# Tracing side-chain swaps in a minibinder

The target was a transcriptional regulator containing an amidase domain, from Cyanophyceae.

Target sequence: MRHLIVQLLEGMKTTGPVEQLYTDSFLNAVAVHLLKNHVACKRDIPDYDGGLSRYQLRRTIDYIRTHLDQDIKLADLAELLGMSQYYFCRLFRQSMGVPPYKYIIQQRVEQAKWLLRQPQKISIAAIALECGFANQSALNKHFRNLTGTTPNAYRKRL

Starting binder sequence: SKEEETRLLAGVVIFLFIKRALNTTDSEIILESMSLLEEVAEKFYPKYADEILKIFLYANNGDMEKYEKGVEELIKKDPILKKAYELVNQ

Predicted structure:
């Protein structure tokens, strides 16, 4: 654990776009490591009355579906419902069982699966962009996390 | 102890995500960071997870008074979080 702390803190002192990409990716990887490999007593989130209403949830899901290939900002989702970002995140998680970011990624991966099934063999890089991923590497990461395989291997098994 | 070292690493990770929220406006980065921060905070600091998320959102929104007050109040409550904050901000 102390080695990871030292490496994280030394990454803060680096400059330049490549070094910053590395440091950002390393921070995310350490967070995932903590979530996967350490047992802690997790309590259920306190029940906020009702979560999002059926109307609010439908509006949120429809907005996400129609903007999936675009940048989706937390502020835009919260403003759509006329509430703070804090309350939106809590109510959304209460209703959906996952944070908004995880839901968006799940929907993008489901769209990628649909595109991979099409007879027209669209490149994996093009599928990534059509689904709203920044690049093929981002699609590969999230697709593997959710499905257990790469987009290319998934297509070959069809 | 191993539990304290793990909680210290989790605290460092939390404050680094908050620092990212101070320094970027990219919404995909912020949304991903917030999701990871919320899960780490709930797992390792469940008593403070709501406070930690609020501090992240104050940082992202540029509300520096609420951010600074929130951090000051948080680190008084948990010495491991205080140590993590000091490591990130030295």
């Amino acid at each position: 654990m102390r080695h990871l702390i030292v490496q994280l803190l030394e990454g803060m002192k680096t400059t330049g776009p490549v070094e910053q990409l590395y440091t950002d990716s390393f921070l995310n990887a350490v967070a995932v490591h903590l979530l996967k490999n350490h047992v802690a007593c997790k309590r259920d989130i306190p029940d906020y009355d009702g979560g999002l209403s059926r109307y609010q949830l439908r509006r949120t899901i429809d907005y996400i579906r129609t903007h999936l290939d675009q940048d989706i900002k937390l502020a835009d989702l919260a403003e759509l419902l006329g509430m703070s970002q804090y309350y939106f995140c809590r109510l959304f998680r209460q209703s959906m069982g996952v944070p908004p970011y995880k839901y968006i990624i799940q929907q993008r991966v489901e769209q990628a699966k649909w595109l991979l099934r099409q007879p027209q063999k669209i490149s994996i890089a093009a599928i990534a962009l059509e689904c709203g991923f920044a690049n093929q590497s981002a699609l590969n990461k999230h697709f593997r996390n959710l499905t257990g395989t790469t987009p290319n291997a998934y297509r070959k098994r069809l | 102890s191993k539990e304290e070292e793990t909680r210290l690493l989790a605290g460092v990770v939390i404050f680094l995500f908050i620092k990212r929220a101070l320094n970027t406006t990219d919404s995909e980065i912020i949304l991903e960071s917030m999701s990871l921060l919320e899960e780490v905070a709930e797992k390792f600091y469940p008593k403070y997870a709501d406070e930690i998320l609020k501090i992240f959102l104050y940082a992202n929104n540029g509300d520096m008074e609420k951010y600074e007050k929130g951090v000051e109040e948080l680190i008084k409550k948990d010495p491991i979080l205080k140590k993590a904050y000091e490591l990130v901000n030295q």

All structures were computer models, and the effects on binding were predicted from them rather than measured.

## 1. L31M

In the binder's second helix, L31 rested against target L74 and Y101. Swapping it for methionine left predicted affinity about the same, so the starting design remained the parent. M31 kept the contact with Y101 but not L74, suggesting tolerance for another hydrophobic side chain of similar size.

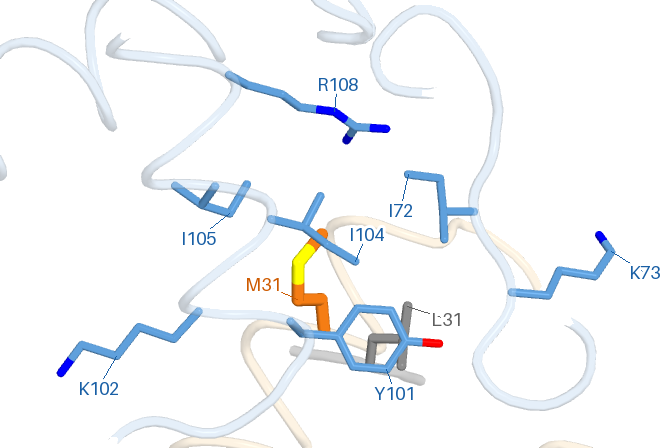
Binder L31M near target I72, K73 and Y101, with the old side chain gray, the new one orange and target residues blue. Throughout, dashed lines are the polar contacts of just the one model drawn; only those that persist from model to model count as bonds in the text.

## 2. F17L and L36V

Binder F17, in helix 1, touched target L27 and A31, while binder L36, in helix 2, touched target N28 and A31. Predicted affinity was lower for the double mutant, which was discarded. L17 reached only L27, and V36 merely grazed A31. The smaller side chains probably left this patch underfilled, though neither was tested alone.

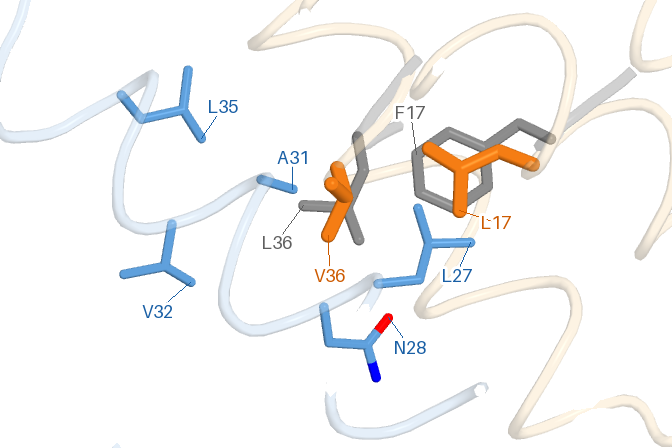
Binder F17L and L36V beside target L27, N28 and A31.

## 3. L9M

In helix 1, binder L9 sat among the hydrophobic target residues M1, L4, I5, V30 and L34. Methionine lowered predicted affinity, and the parent stayed. M9 touched the same residues, so its contacts did not explain the drop. Branched leucine may have fitted better than the more flexible methionine.

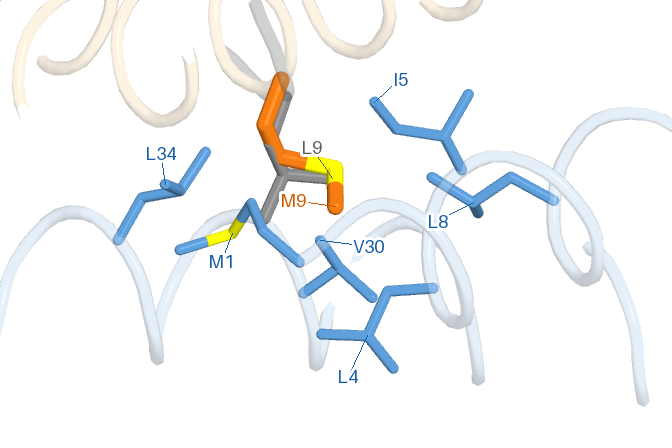
Binder L9M among target M1, L4, I5, V30 and L34.

## 4. E28L and S35E

On binder helix 2, E28 only brushed target D71, Y101 and I105, while S35 lay against target P99 and Y101. The swaps made little difference to predicted affinity and were not kept. L28 met I105, and E35 formed a hydrogen bond to Y101 and a salt bridge to target K102. Binder E39 lost its own bridge to K102, however, so gains and losses may have cancelled.

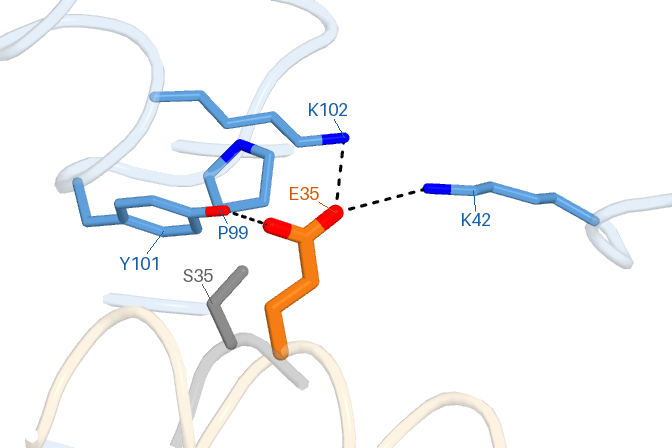
Binder S35E near target P99, Y101 and K102.

## 5. E5W

Early in helix 1, binder E5 touched target M1. With tryptophan there, predicted affinity was essentially unchanged, and the parent was retained. W5 also reached target R2 and I5, but extra contact at the rim of the interface apparently counted for little.

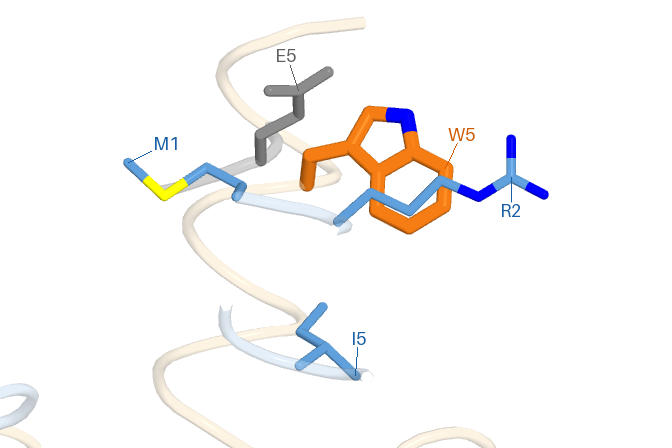
Binder E5W beside target M1, R2 and I5.

## 6. F17Y

This swap added a hydroxyl to binder F17, whose ring lay against target L27 and A31. Predicted affinity held steady, and phenylalanine stayed. Y17 preserved both contacts and hydrogen-bonded to target N28. Such a bond may only repay the cost of taking polar groups out of water.

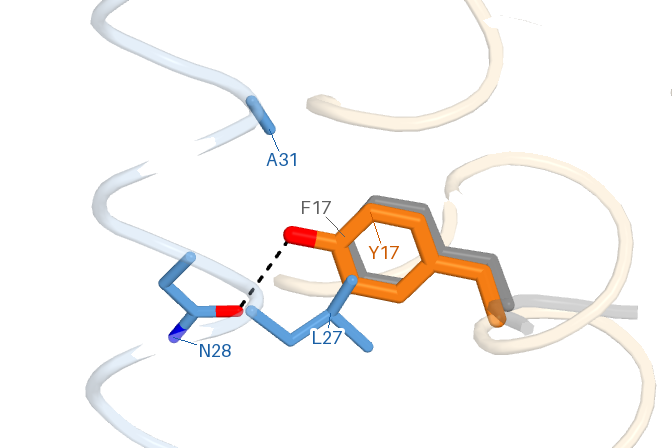
Binder F17Y with target L27, N28 and A31.

## 7. L31M and E32H

Binder L31 contacted target L74 and Y101, and its neighbor E32 touched Y101 and formed a salt bridge with target K141. The mutant roughly matched the parent in predicted affinity and was set aside. M31 retained both of leucine's partners, while H32 only skimmed target N28 and Y101. The lost bridge seemed dispensable, although a new hydrogen bond from binder E28 to target H142 may have compensated.

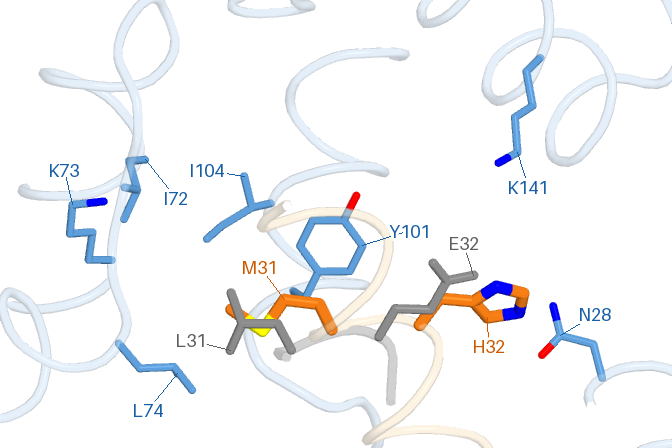
Binder L31M and E32H near target L74, Y101 and K141.

## 8. L9E and E28W

Binder L9 occupied the hydrophobic patch around target L4, I5, V30 and L34, whereas binder E28 hardly reached target D71, Y101 and I105. Together, the swaps gave lower predicted affinity and were dropped. W28 met target I105 and F133. E9 hydrogen-bonded to the backbone of target R2 but lost L4, V30 and L34. A charge in that oily patch was a plausible cause, though it was not tested alone.

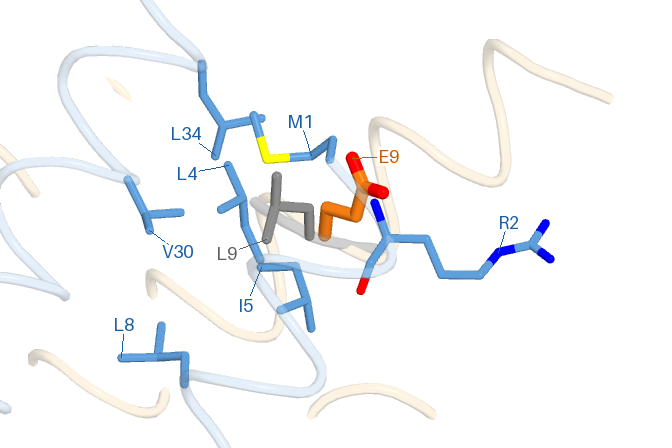
Binder L9E among target R2, L4, I5, V30 and L34.

## 9. E5Q and E32H

These swaps replaced binder E5, which touched target M1, and binder E32, which engaged target Y101 and K141. No clear change in predicted affinity followed, so the parent stood. Q5 still touched M1, while H32 made only glancing contact with target N28. Again, the bridge to K141 appeared unnecessary.

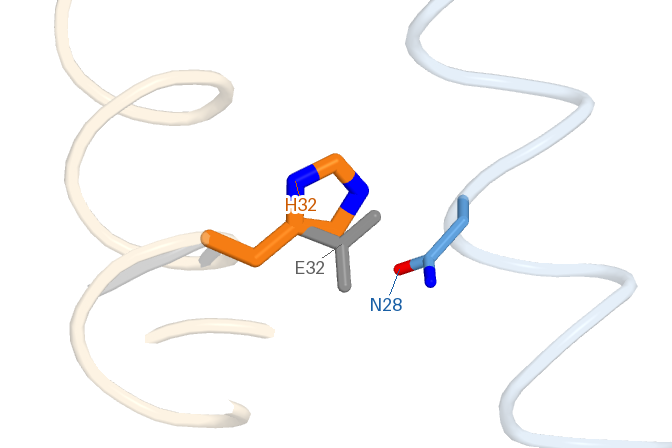
Binder E32H near target N28, with the old binder laid onto the new pose.

## 10. R20V

In helix 1, binder R20 formed a salt bridge with target D24 and hydrogen bonds to the D24 backbone and target N28. Predicted affinity was far lower with valine, and arginine was kept. The mutant could not be placed reliably on the target, leaving its contacts unknown. Short, nonpolar valine probably removed a polar anchor.

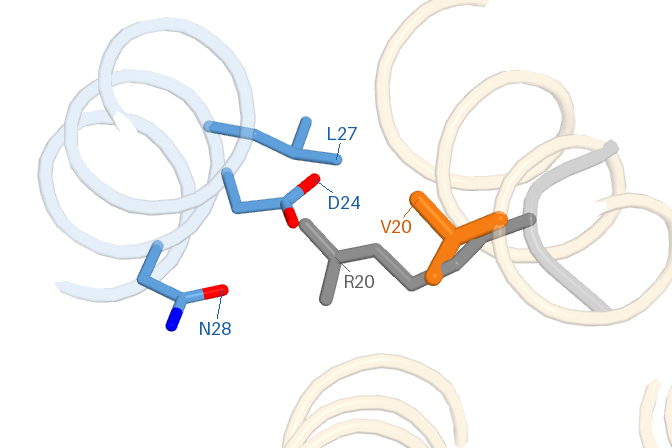
Binder R20V with target D24, L27 and N28.

## 11. L31M and M34Y

On binder helix 2, L31 touched target L74 and Y101, and M34, a turn away, touched target L74 and C89. Predicted affinity was higher, and this mutant became the parent. Y34 touched only C89, while M31 nestled among target I72, K73, L74, Y101 and I104. Since L31M alone had been neutral, the gain probably needed tyrosine, either for its own fit or to help seat the methionine.

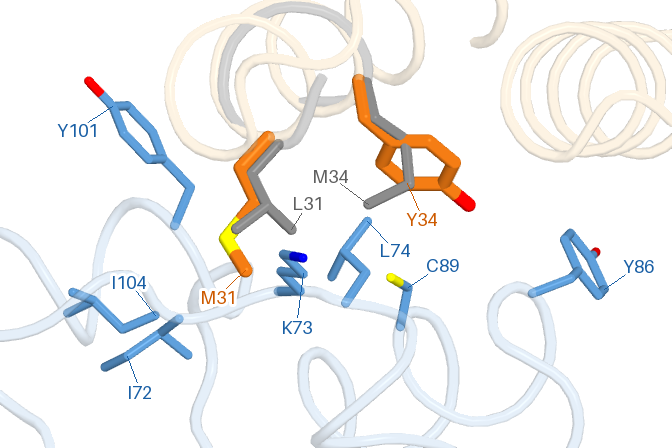
Binder L31M and M34Y amid target I72, K73, L74, C89, Y101 and I104.

## 12. F17Y

In the new parent, binder F17 still lay against target L27 and A31. Swapping in tyrosine left predicted affinity about level, and the swap was not carried forward. The hydrogen bond to target N28 reappeared, but binder E38 and E42 lost their salt bridges to target R90, possibly offsetting any benefit.

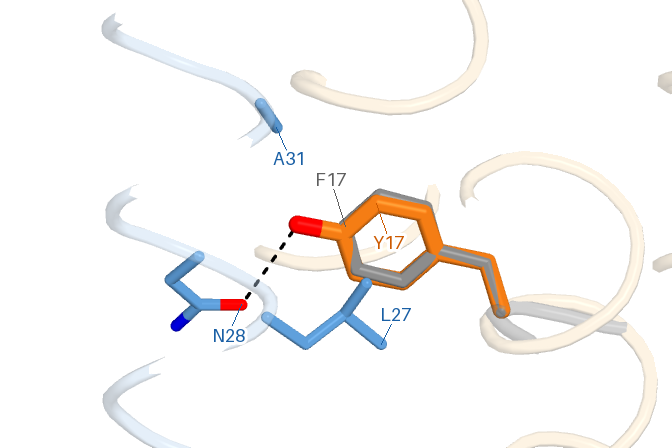
Binder F17Y beside target L27, N28 and A31.

## 13. R20W and V88F

Aromatic residues replaced binder R20, which bonded to target D24 and N28, and binder V88, which touched target M12 from helix 5. The result was much lower predicted affinity, and the parent remained. No trustworthy model of the complex emerged. Given R20V, losing arginine was the likely cause, while the effect of V88F remained unknown.

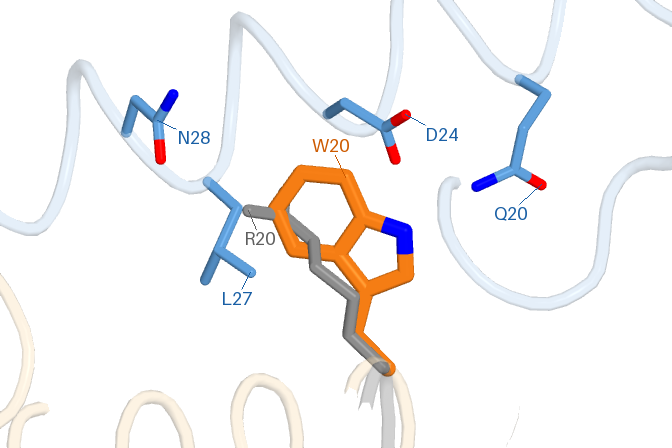
Binder R20W near target Q20, D24, L27 and N28.

## 14. Y34V and F44D

On binder helix 2, Y34 contacted target C89, and F44 leaned on target L34 and H38. Replacing both rings lowered predicted affinity, so neither swap was kept. V34 scarcely reached target L74 and C89, D44 found no stable partner, and binder E38 and E42 lost their bridges to target R90. Reduced packing at either position could have been responsible.

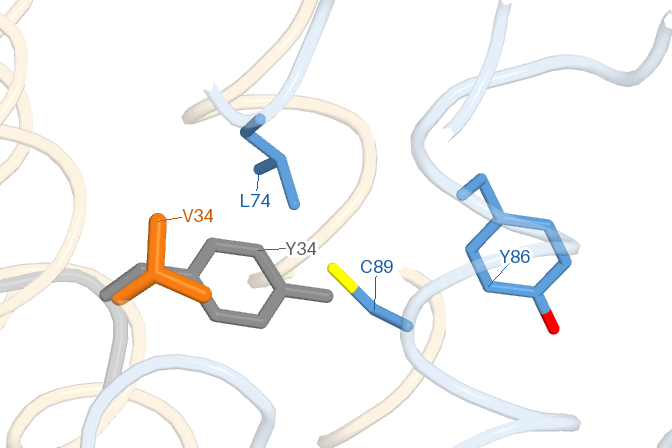
Binder Y34V with target L74, Y86 and C89.

## 15. L57F

In helix 3, binder L57 sat against target Q85 and Y86. With phenylalanine, predicted affinity was far higher, and the mutant became the parent. F57 kept those partners and also reached target L74 and C89. The larger ring probably filled hydrophobic space that leucine had left open.

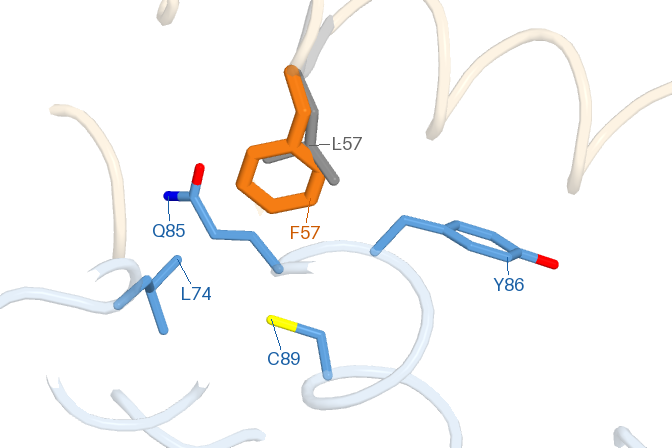
Binder L57F among target L74, Q85, Y86 and C89.

## The resulting design

The best design carried L31M, M34Y and L57F. Its interface was modelled with confidence, and its predicted affinity was far higher than that of the starting binder.

Final binder sequence: SKEEETRLLAGVVIFLFIKRALNTTDSEIIMESYSLLEEVAEKFYPKYADEILKIFFYANNGDMEKYEKGVEELIKKDPILKKAYELVNQ

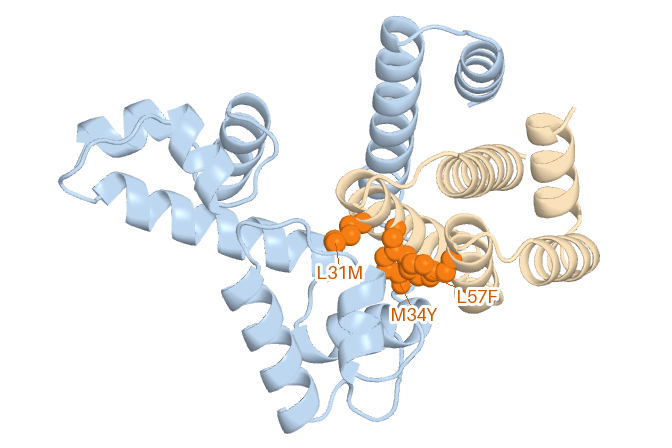
The whole final complex, with the target pale blue, the binder pale orange and side chains that differ from the start as orange spheres.

## What the predictions favored

The predictions favored fuller packing around target L74 and C89, supplied by binder F57 and the pairing of M31 with Y34. On binder helix 1, they favored leucine at position 9 for the target's hydrophobic patch, and arginine at position 20 for target D24 and N28. Position 17 accepted either phenylalanine or tyrosine. Bulky hydrophobic residues also seemed preferable at binder positions 17, 34, 36 and 44, though that evidence came from paired swaps.

Swaps at binder positions 5, 32 and 35 were tolerated but brought no predicted gain. The predictions argued against shrinking the hydrophobic side chains, putting charges into nonpolar patches, exchanging binder L9 even for methionine and, above all, replacing binder R20.